# Substitutions in a minibinder against the mRNA interferase HigB

The starting design was a 76-residue helical minibinder, modelled with its second helix lying across the strands of its target, the mRNA interferase HigB from Desulfovibrionales.

Target sequence: MAGMNVLSRKTLNCYCEKYAEARGNLLAWYDLVSKKRYANHAELKKDFPSADHIGGTRYVFNIKGNNFRLIVWIRFEVGQMYVKWFGTHAEYDKIKAAEVPYDDPCH

Starting design: MIISNEKFKEALKWLKEKAKELGVPEDLRDEFAFVVIMEVEENDIDGMLKIFKSKNLKIDEETAKKLAEELLKRFR

Co-folded model of the target and the binder:
């Protein structure tokens, strides 16, 4: 059955180019969430135990262990995910995760 | 969450009709509607415009702000 609809693949591809070391792990995340529908945060945590709610509709995932952070806007009831920001743990420590605007890594 | 789950389907329907009026290609109308809702809830008109530009949608800032205002008035 359909999984979460992840916007956008172009954004993810550009992050993969920017962070080549994380490419396999980021694409594995995309592949899993694209094939499975999550009704809420509790269901998401079964597959991603380190996933956390940071506020509003924003969630953060650890990618490649603790080395990278992925911020995703998620509306579970309609099966939508929107990639807001991806970067290293060090970069994440320098931003306000609840407030960082959509990052466009393709430009 | 500014737009309730109860009103979400109505907001999407309304936005898809607006997408048609604005000349958004049929295959992008669902994404258009979802992007508008997301970036209005995030209070990020600039992010909305960046996404429109990346999809080659010619929707200017005045139109985007008007959509955001109407969305909140109707479905908040």
């Amino acid at each position: 059955m359909a999984g979460m609809n992840v916007l956008s693949r172009k954004t993810l591809n550009c992050y993969c180019e920017k962070y080549a070391e994380a490419r396999g792990n980021l694409l594995a995340w995309y592949d899993l969430v694209s094939k499975k529908r999550y009704a809420n945060h509790a269901e998401l945590k079964k597959d991603f135990p380190s996933a956390d709610h940071i506020g509003g509709t924003r969630y953060v995932f650890n990618i490649k262990g603790n080395n990278f952070r992925l911020i995703v806007w998620i509306r579970f009831e309609v099966g939508q995910m929107y990639v807001k920001w991806f970067g290293t743990h060090a970069e994440y420590d320098k931003i306000k995760a609840a407030e960082v605007p959509y990052d466009d890594p393709c430009h | 969450m500014i737009i309730s789950n109860e009103k979400f389907k109505e907001a999407l329907k309304w936005l898809k009709e607006k997408a048609k009026e604005l000349g958004v290609p049929e295959d992008l109308r669902d994404e258009f509607a979802f992007v508008v809702i997301m970036e209005v809830e995030e209070n990020d008109i600039d992010g909305m415009l960046k996404i429109f530009k990346s999809k080659n949608l010619k929707i200017d800032e005045e139109t985007a702000k008007k959509l955001a205002e109407e969305l909140l008035k109707r479905f908040r």

Along that helix, the binder's Phe34, Val35 and Met38 covered a patch formed by the target's Leu7, Trp73, Gln80 and Tyr82. Next came the binder's Glu39, Glu41 and Glu42, forming salt bridges with the target's Lys84, Arg75 and Arg58. The binder's N-terminal stretch gathered around target Arg75, while its third helix reached target Tyr102.

All structures and changes in binding described here came from computation, not experiment. Each variant was built on, and compared with, the best design up to that point, called the working design.

## Ile3Val + Glu41Met

Predicted affinity was lower with Ile3Val + Glu41Met. In the binder's opening loop, valine kept the hydrogen bond to target Arg75, which runs through the backbone. On helix 2, however, uncharged methionine only grazed that arginine, where Glu41 had formed a salt bridge. The missing charge pair is a plausible cause, though the substitutions were not tested separately.

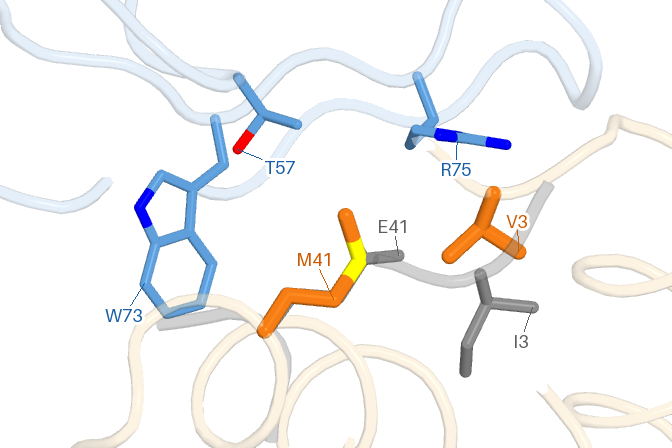
Ile3Val + Glu41Met near target Thr57, Trp73 and Arg75, with old side chains in gray, new ones in orange and target residues in blue. Here and below, any dashes link polar atoms that lie close in one sampled model; the description keeps to bonds found in a majority of the models.

## Glu31Val + Lys50Tyr

Glu31Val + Lys50Tyr sharply reduced predicted binding, and the binder could not be placed reliably. Its Glu31, on helix 2, had rested against target Leu7, while Lys50, on helix 3, had just brushed target Tyr102. Swapping long, flexible, charged side chains for a branched one and a ring may have disturbed either site.

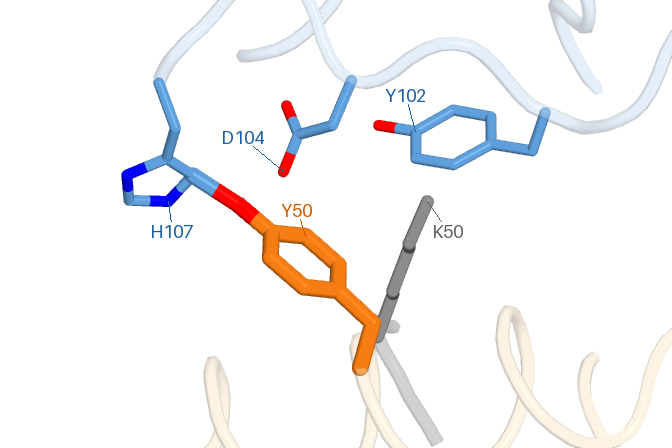
Lys50Tyr beside target Tyr102, Asp104 and His107.

## Phe8Lys + Glu39Ile

With Phe8Lys + Glu39Ile, predicted affinity was far lower and the binding position uncertain. Phe8, on the binder's first helix, had lain against target Arg75 and Val78, and Glu39 had paired with target Lys84. Lysine would bring a positive charge near an arginine, and isoleucine cannot form a salt bridge, so either could have been costly.

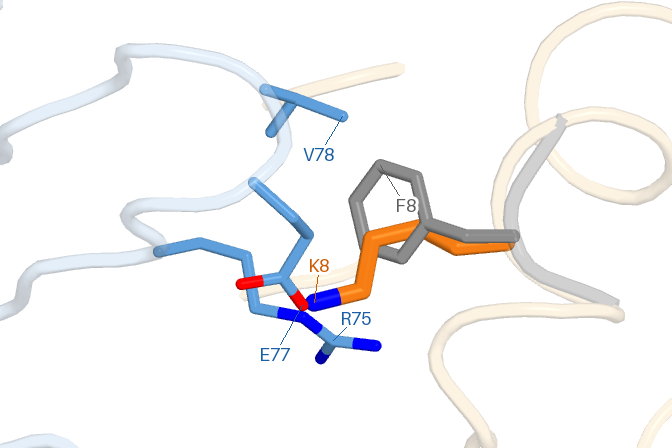
Phe8Lys, with the variant overlaid on the earlier design's pose, near target Arg75, Glu77 and Val78.

## Met1Phe + Glu42Phe

Predicted binding was greatly reduced by Met1Phe + Glu42Phe, with no dependable model of the complex. The binder's Met1 had touched target Arg75. Its Glu42, on helix 2, had bridged target Arg58 and Lys84 while leaning on Trp73. A neutral ring seems a poor match for those positive charges, although the N-terminal substitution may also have mattered.

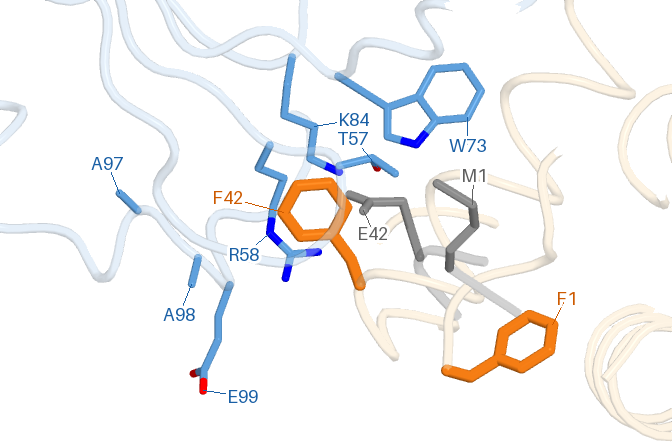
Met1Phe + Glu42Phe, with target residues including Arg58, Trp73 and Lys84.

## Ser54Asn

Ser54Asn left predicted binding essentially unchanged. The serine, on binder helix 3, had made only glancing contact with target Lys10. Asparagine formed a backbone hydrogen bond to Lys10 and a hydrogen bond to target Asp104. Such bonds can be worth little when they merely replace bonds to water, which may have been the case here. The working design kept serine.

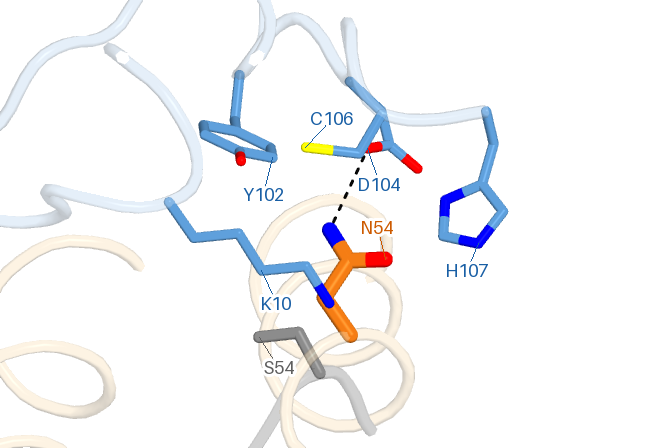
Ser54Asn among target Lys10, Tyr102 and Asp104.

## Met38Pro + Lys55Leu

Predicted affinity was higher with Met38Pro + Lys55Leu. In helix 2, proline retained methionine's contacts with target Trp73 and Tyr82 but no longer reached Lys84. Position 55, on helix 3, had no lasting target contact as either lysine or leucine. Elsewhere, binder Glu31 gained a hydrogen bond to target Ser8, Val35 met target Leu7, and Phe34 exchanged its packing against target Gln80 for a backbone hydrogen bond.

Proline often disrupts helices, but its compact ring can sit well against aromatic side chains, and it may have let this helix settle differently. Neither substitution can be credited alone, and both entered the working design.

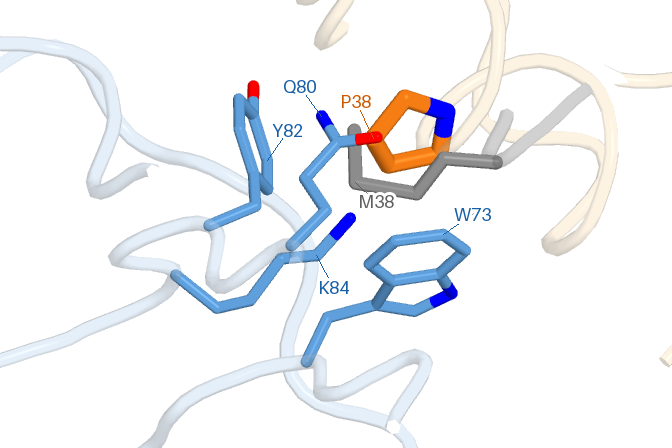
Met38Pro facing target Trp73, Gln80, Tyr82 and Lys84.

## Ile2Glu + Glu17Lys

Ile2Glu + Glu17Lys gave a much lower predicted affinity. Neither binder position, in the opening loop and helix 1 respectively, had been in regular contact with the target. The new Glu2 skimmed target Thr57 and Arg75, while Lys17 stayed clear. Binder Met1 lost its contact with Arg75, but Ile37 and Glu41 gained contacts with target Trp73. These mixed shifts do not explain so large a drop.

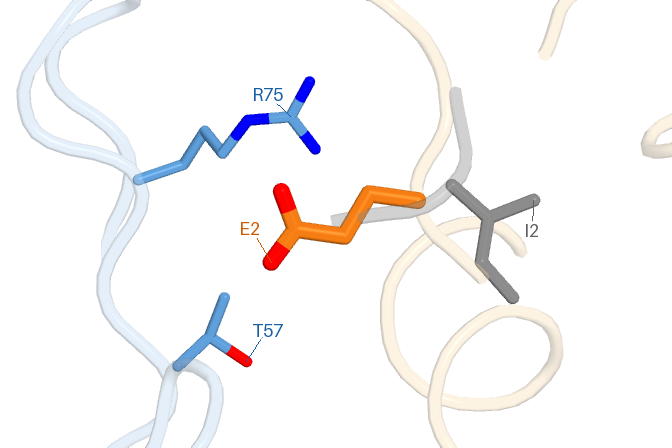
Ile2Glu near target Thr57 and Arg75.

## Ile59Val

Predicted binding was greatly improved by Ile59Val, which was carried forward. This residue lay in a binder loop and made no persistent target contact before or after. Yet binder Phe8 and Phe34 now nestled against target Gln80, and Ile37 against Trp73. Met1 and Phe8 left target Arg75, and Phe34 gave up its backbone hydrogen bond. The effect was presumably indirect: removing a methyl group may have adjusted how the binder's helices fitted together.

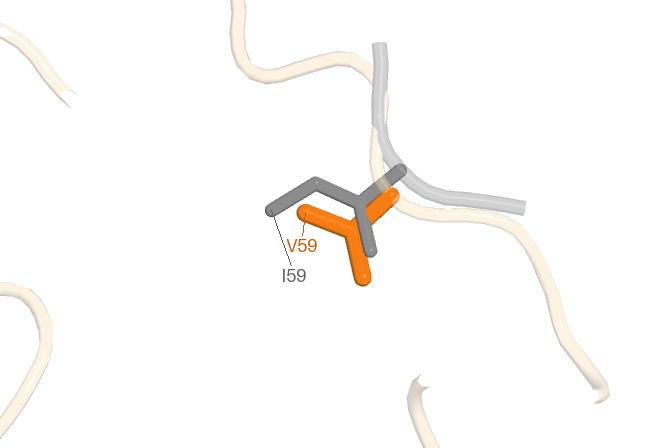
Ile59Val, with no target residue close enough to be drawn.

## Phe34Tyr + Gly47Lys

For Phe34Tyr + Gly47Lys, predicted binding was severely reduced and no trustworthy arrangement emerged. Binder Phe34 had sat against target Leu7 and Gln80, and Gly47, on helix 3, had lightly touched target Tyr102. Tyrosine adds a hydroxyl that needs room and a polar partner, while lysine puts a long chain where there was none. Crowding at either site is possible.

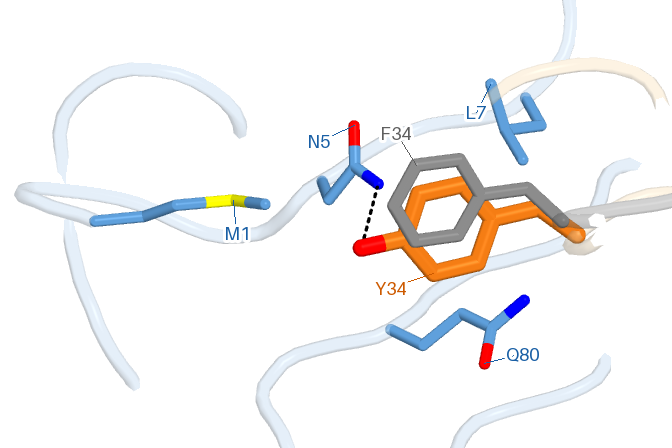
Phe34Tyr beside target Met1, Asn5, Leu7 and Gln80.

## Leu57Ile

Leu57Ile improved predicted binding and joined the working design. Neither side chain at this binder loop position stayed in touch with the target, but binder Val35 picked up contact with target Leu7, and Leu55 with target Lys10. Isoleucine is the same size as leucine and branches closer to the backbone, so it may have nudged the neighboring helices into a better fit.

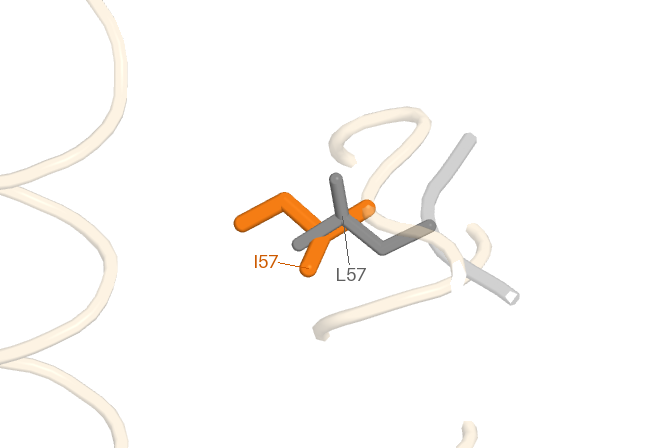
Leu57Ile, with no target residue within drawing range.

## Glu31Arg + Lys50Arg

Predicted affinity was far lower for Glu31Arg + Lys50Arg, and the binder's placement was doubtful. In the working design, Glu31 touched target Leu7 and hydrogen-bonded to Ser8, while Lys50 now lay along target Tyr102 and formed a salt bridge with Asp103. Arginine preserves the charge at position 50 but reverses it at 31, making the latter the more natural suspect. Both positions had also changed together earlier, so their effects remained entangled.

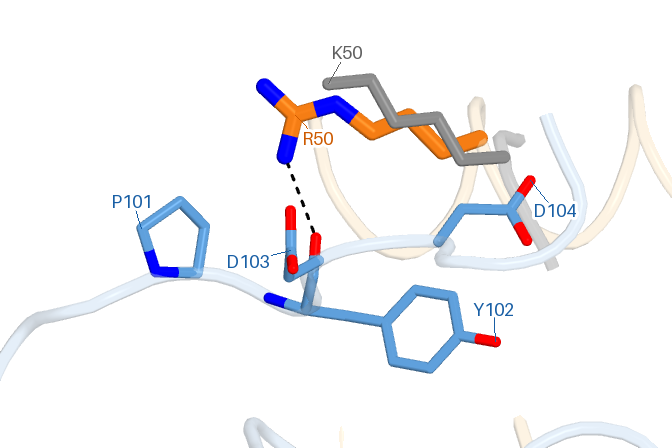
Lys50Arg next to target Pro101, Tyr102, Asp103 and Asp104.

## Ile3Val + Glu42Gly

Ile3Val + Glu42Gly strongly reduced predicted binding. Binder Val3 again preserved the backbone hydrogen bond to target Arg75. Glycine, however, lost Glu42's salt bridges to target Arg58 and Lys84 and its packing against Trp73 and Lys84, leaving only a faint touch on Arg58. Binder Val35 also came away from target Leu7 and Tyr82. Glycine seems the likelier cause, since it removes the side chain and tends to loosen helices.

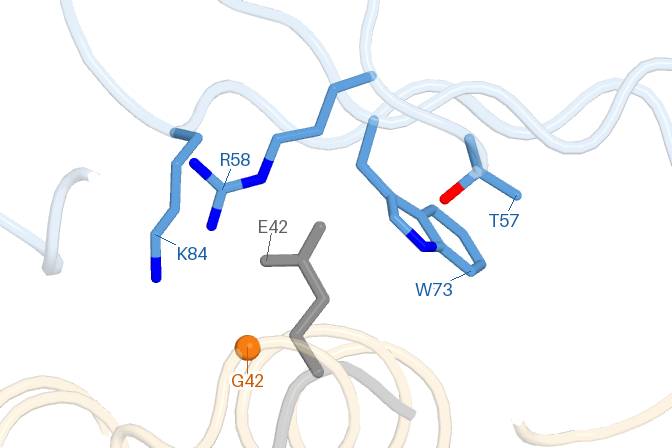
Glu42Gly near target Thr57, Arg58, Trp73 and Lys84.

## Glu42Asp

Predicted affinity was lower with Glu42Asp. Aspartate kept the binder's salt bridges to target Arg58 and Lys84 but lost the packing against Trp73 and Lys84, and binder Val35 parted from target Leu7. With the charge conserved, this suggests that glutamate's extra methylene group provided useful reach and contact surface.

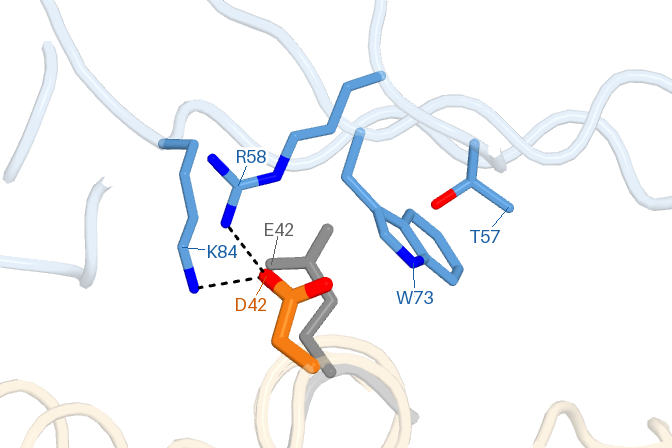
Glu42Asp beside target Arg58, Trp73 and Lys84.

## Phe8Trp

Phe8Trp made no appreciable difference to predicted binding. Tryptophan on binder helix 1 lay against target Val78 and Gln80, just as phenylalanine had. The site apparently had room for a larger aromatic group but offered it nothing extra, and phenylalanine stayed.

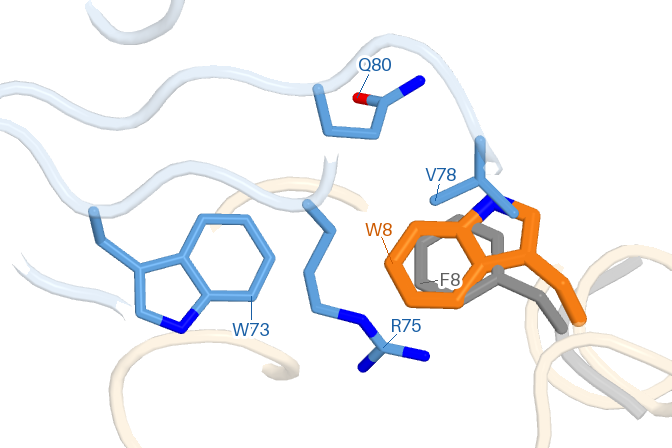
Phe8Trp near target Trp73, Arg75, Val78 and Gln80.

## Glu42Val

With Glu42Val, predicted affinity was much lower, and the complex could not be modelled with confidence. Short, neutral valine cannot reproduce the binder's salt bridges to target Arg58 and Lys84, and it is less at home in a helix than glutamate. Hydrophobic surface alone was apparently not enough here, even beside target Trp73.

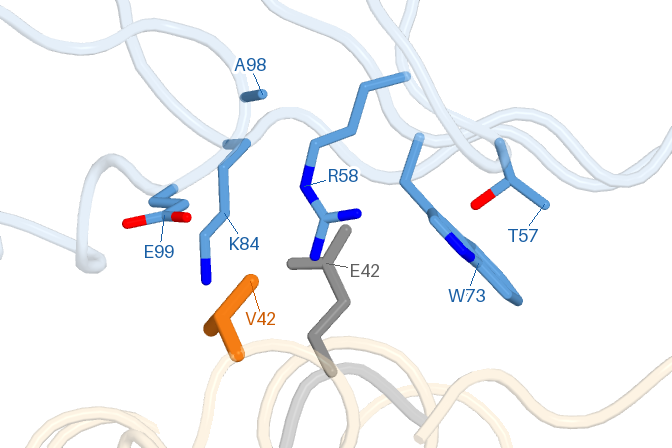
Glu42Val with target Thr57, Arg58, Trp73 and Lys84.

## Glu42Arg

Glu42Arg reduced predicted binding drastically, leaving the binder without a well-defined position. Arginine has ample length, but it would point a positive charge toward target Arg58 and Lys84, the former partners of the glutamate. Attraction had probably turned into repulsion.

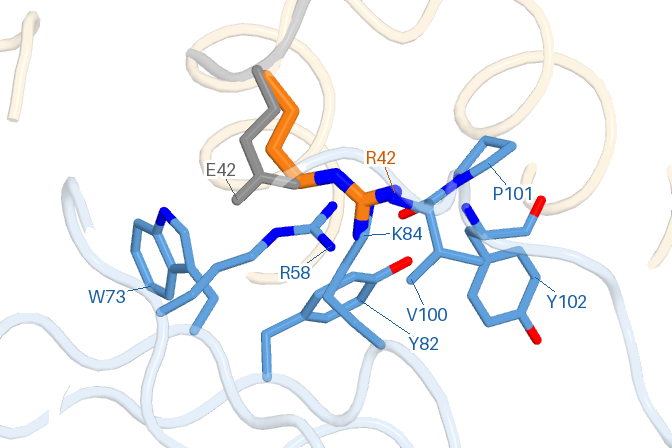
Glu42Arg, with the variant overlaid on the earlier design's pose, near target Arg58, Trp73, Tyr82 and Lys84.

## Pro38Arg

Predicted affinity was far lower with Pro38Arg, and no convincing complex was obtained. The binder's proline had fitted against target Trp73 and Tyr82. Methionine had also occupied this spot in the starting design, so length alone is an unlikely explanation. More plausibly, arginine's bulky charged tip was unwelcome so near target Arg58 and Lys84.

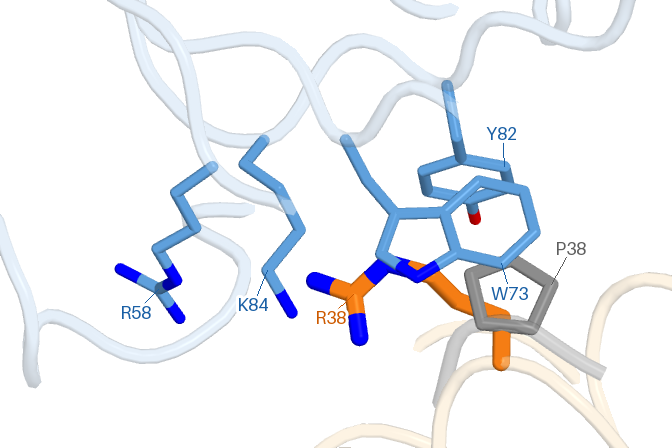
Pro38Arg facing target Arg58, Trp73, Tyr82 and Lys84.

## Ile3Val + Asp44His

Ile3Val + Asp44His markedly reduced predicted binding. Binder Val3 once more held its backbone hydrogen bond to target Arg75. In the loop after helix 2, Asp44 had formed a salt bridge with target Lys84, touched Pro101 and hydrogen-bonded to the backbone of Tyr102. Histidine kept only the Pro101 contact, and binder Ile37 lost touch with target Trp73. Losing the carboxylate probably mattered most, though Ile3Val was never tried alone.

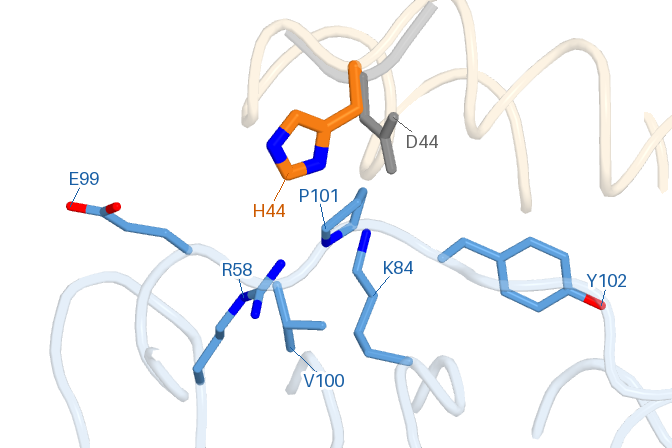
Asp44His near target Lys84, Pro101 and Tyr102.

## The final design

The best design overall carried Met38Pro + Lys55Leu + Leu57Ile + Ile59Val. Its predicted affinity was much higher than that of the starting design, and its interface was modelled with confidence.

Final design: MIISNEKFKEALKWLKEKAKELGVPEDLRDEFAFVVIPEVEENDIDGMLKIFKSLNIKVDEETAKKLAEELLKRFR

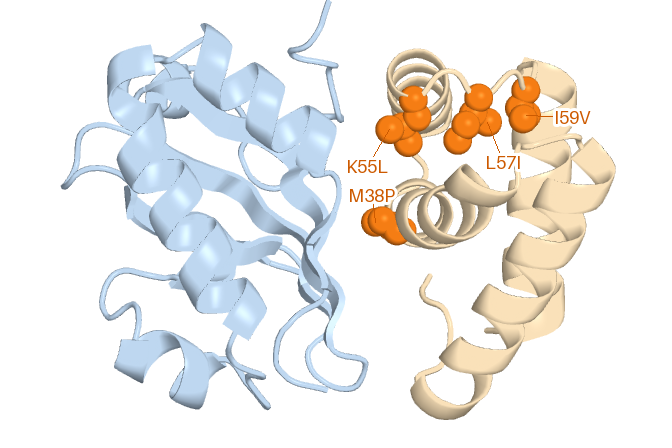
The final complex, with the target in pale blue, the binder in pale orange and side chains that differ from the starting design as orange spheres.

## What this target wants from a binder

The predictions favor acidic side chains facing the target's Arg58, Arg75 and Lys84, supplied by binder Glu39, Glu41, Glu42 and Asp44. The evidence is clearest at position 42, where aspartate fell short of glutamate, and valine and arginine did far worse. Support for the other acids comes from their contacts and from paired substitutions.

Beside these charges, the models favor nonpolar cover for target Leu7, Trp73, Gln80 and Tyr82, provided by binder Phe34, Val35, Ile37 and Pro38. Position 8 accepts either phenylalanine or tryptophan against target Val78 and Gln80. Around the edges, the best model uses binder Ile3 and Asn5 at target Arg75, Glu31 at Ser8, Lys50 at Tyr102 and Asp103, and Ser54 and Leu55 at Lys10.

The predictions argue against positive charge at binder positions 38 and 42, and against stripping acids from the interface. They showed no benefit from asparagine at 54 or a larger ring at 8. They do favor subtle hydrophobic substitutions behind the contact surface, namely isoleucine at 57 and valine at 59, the latter giving the largest predicted gain.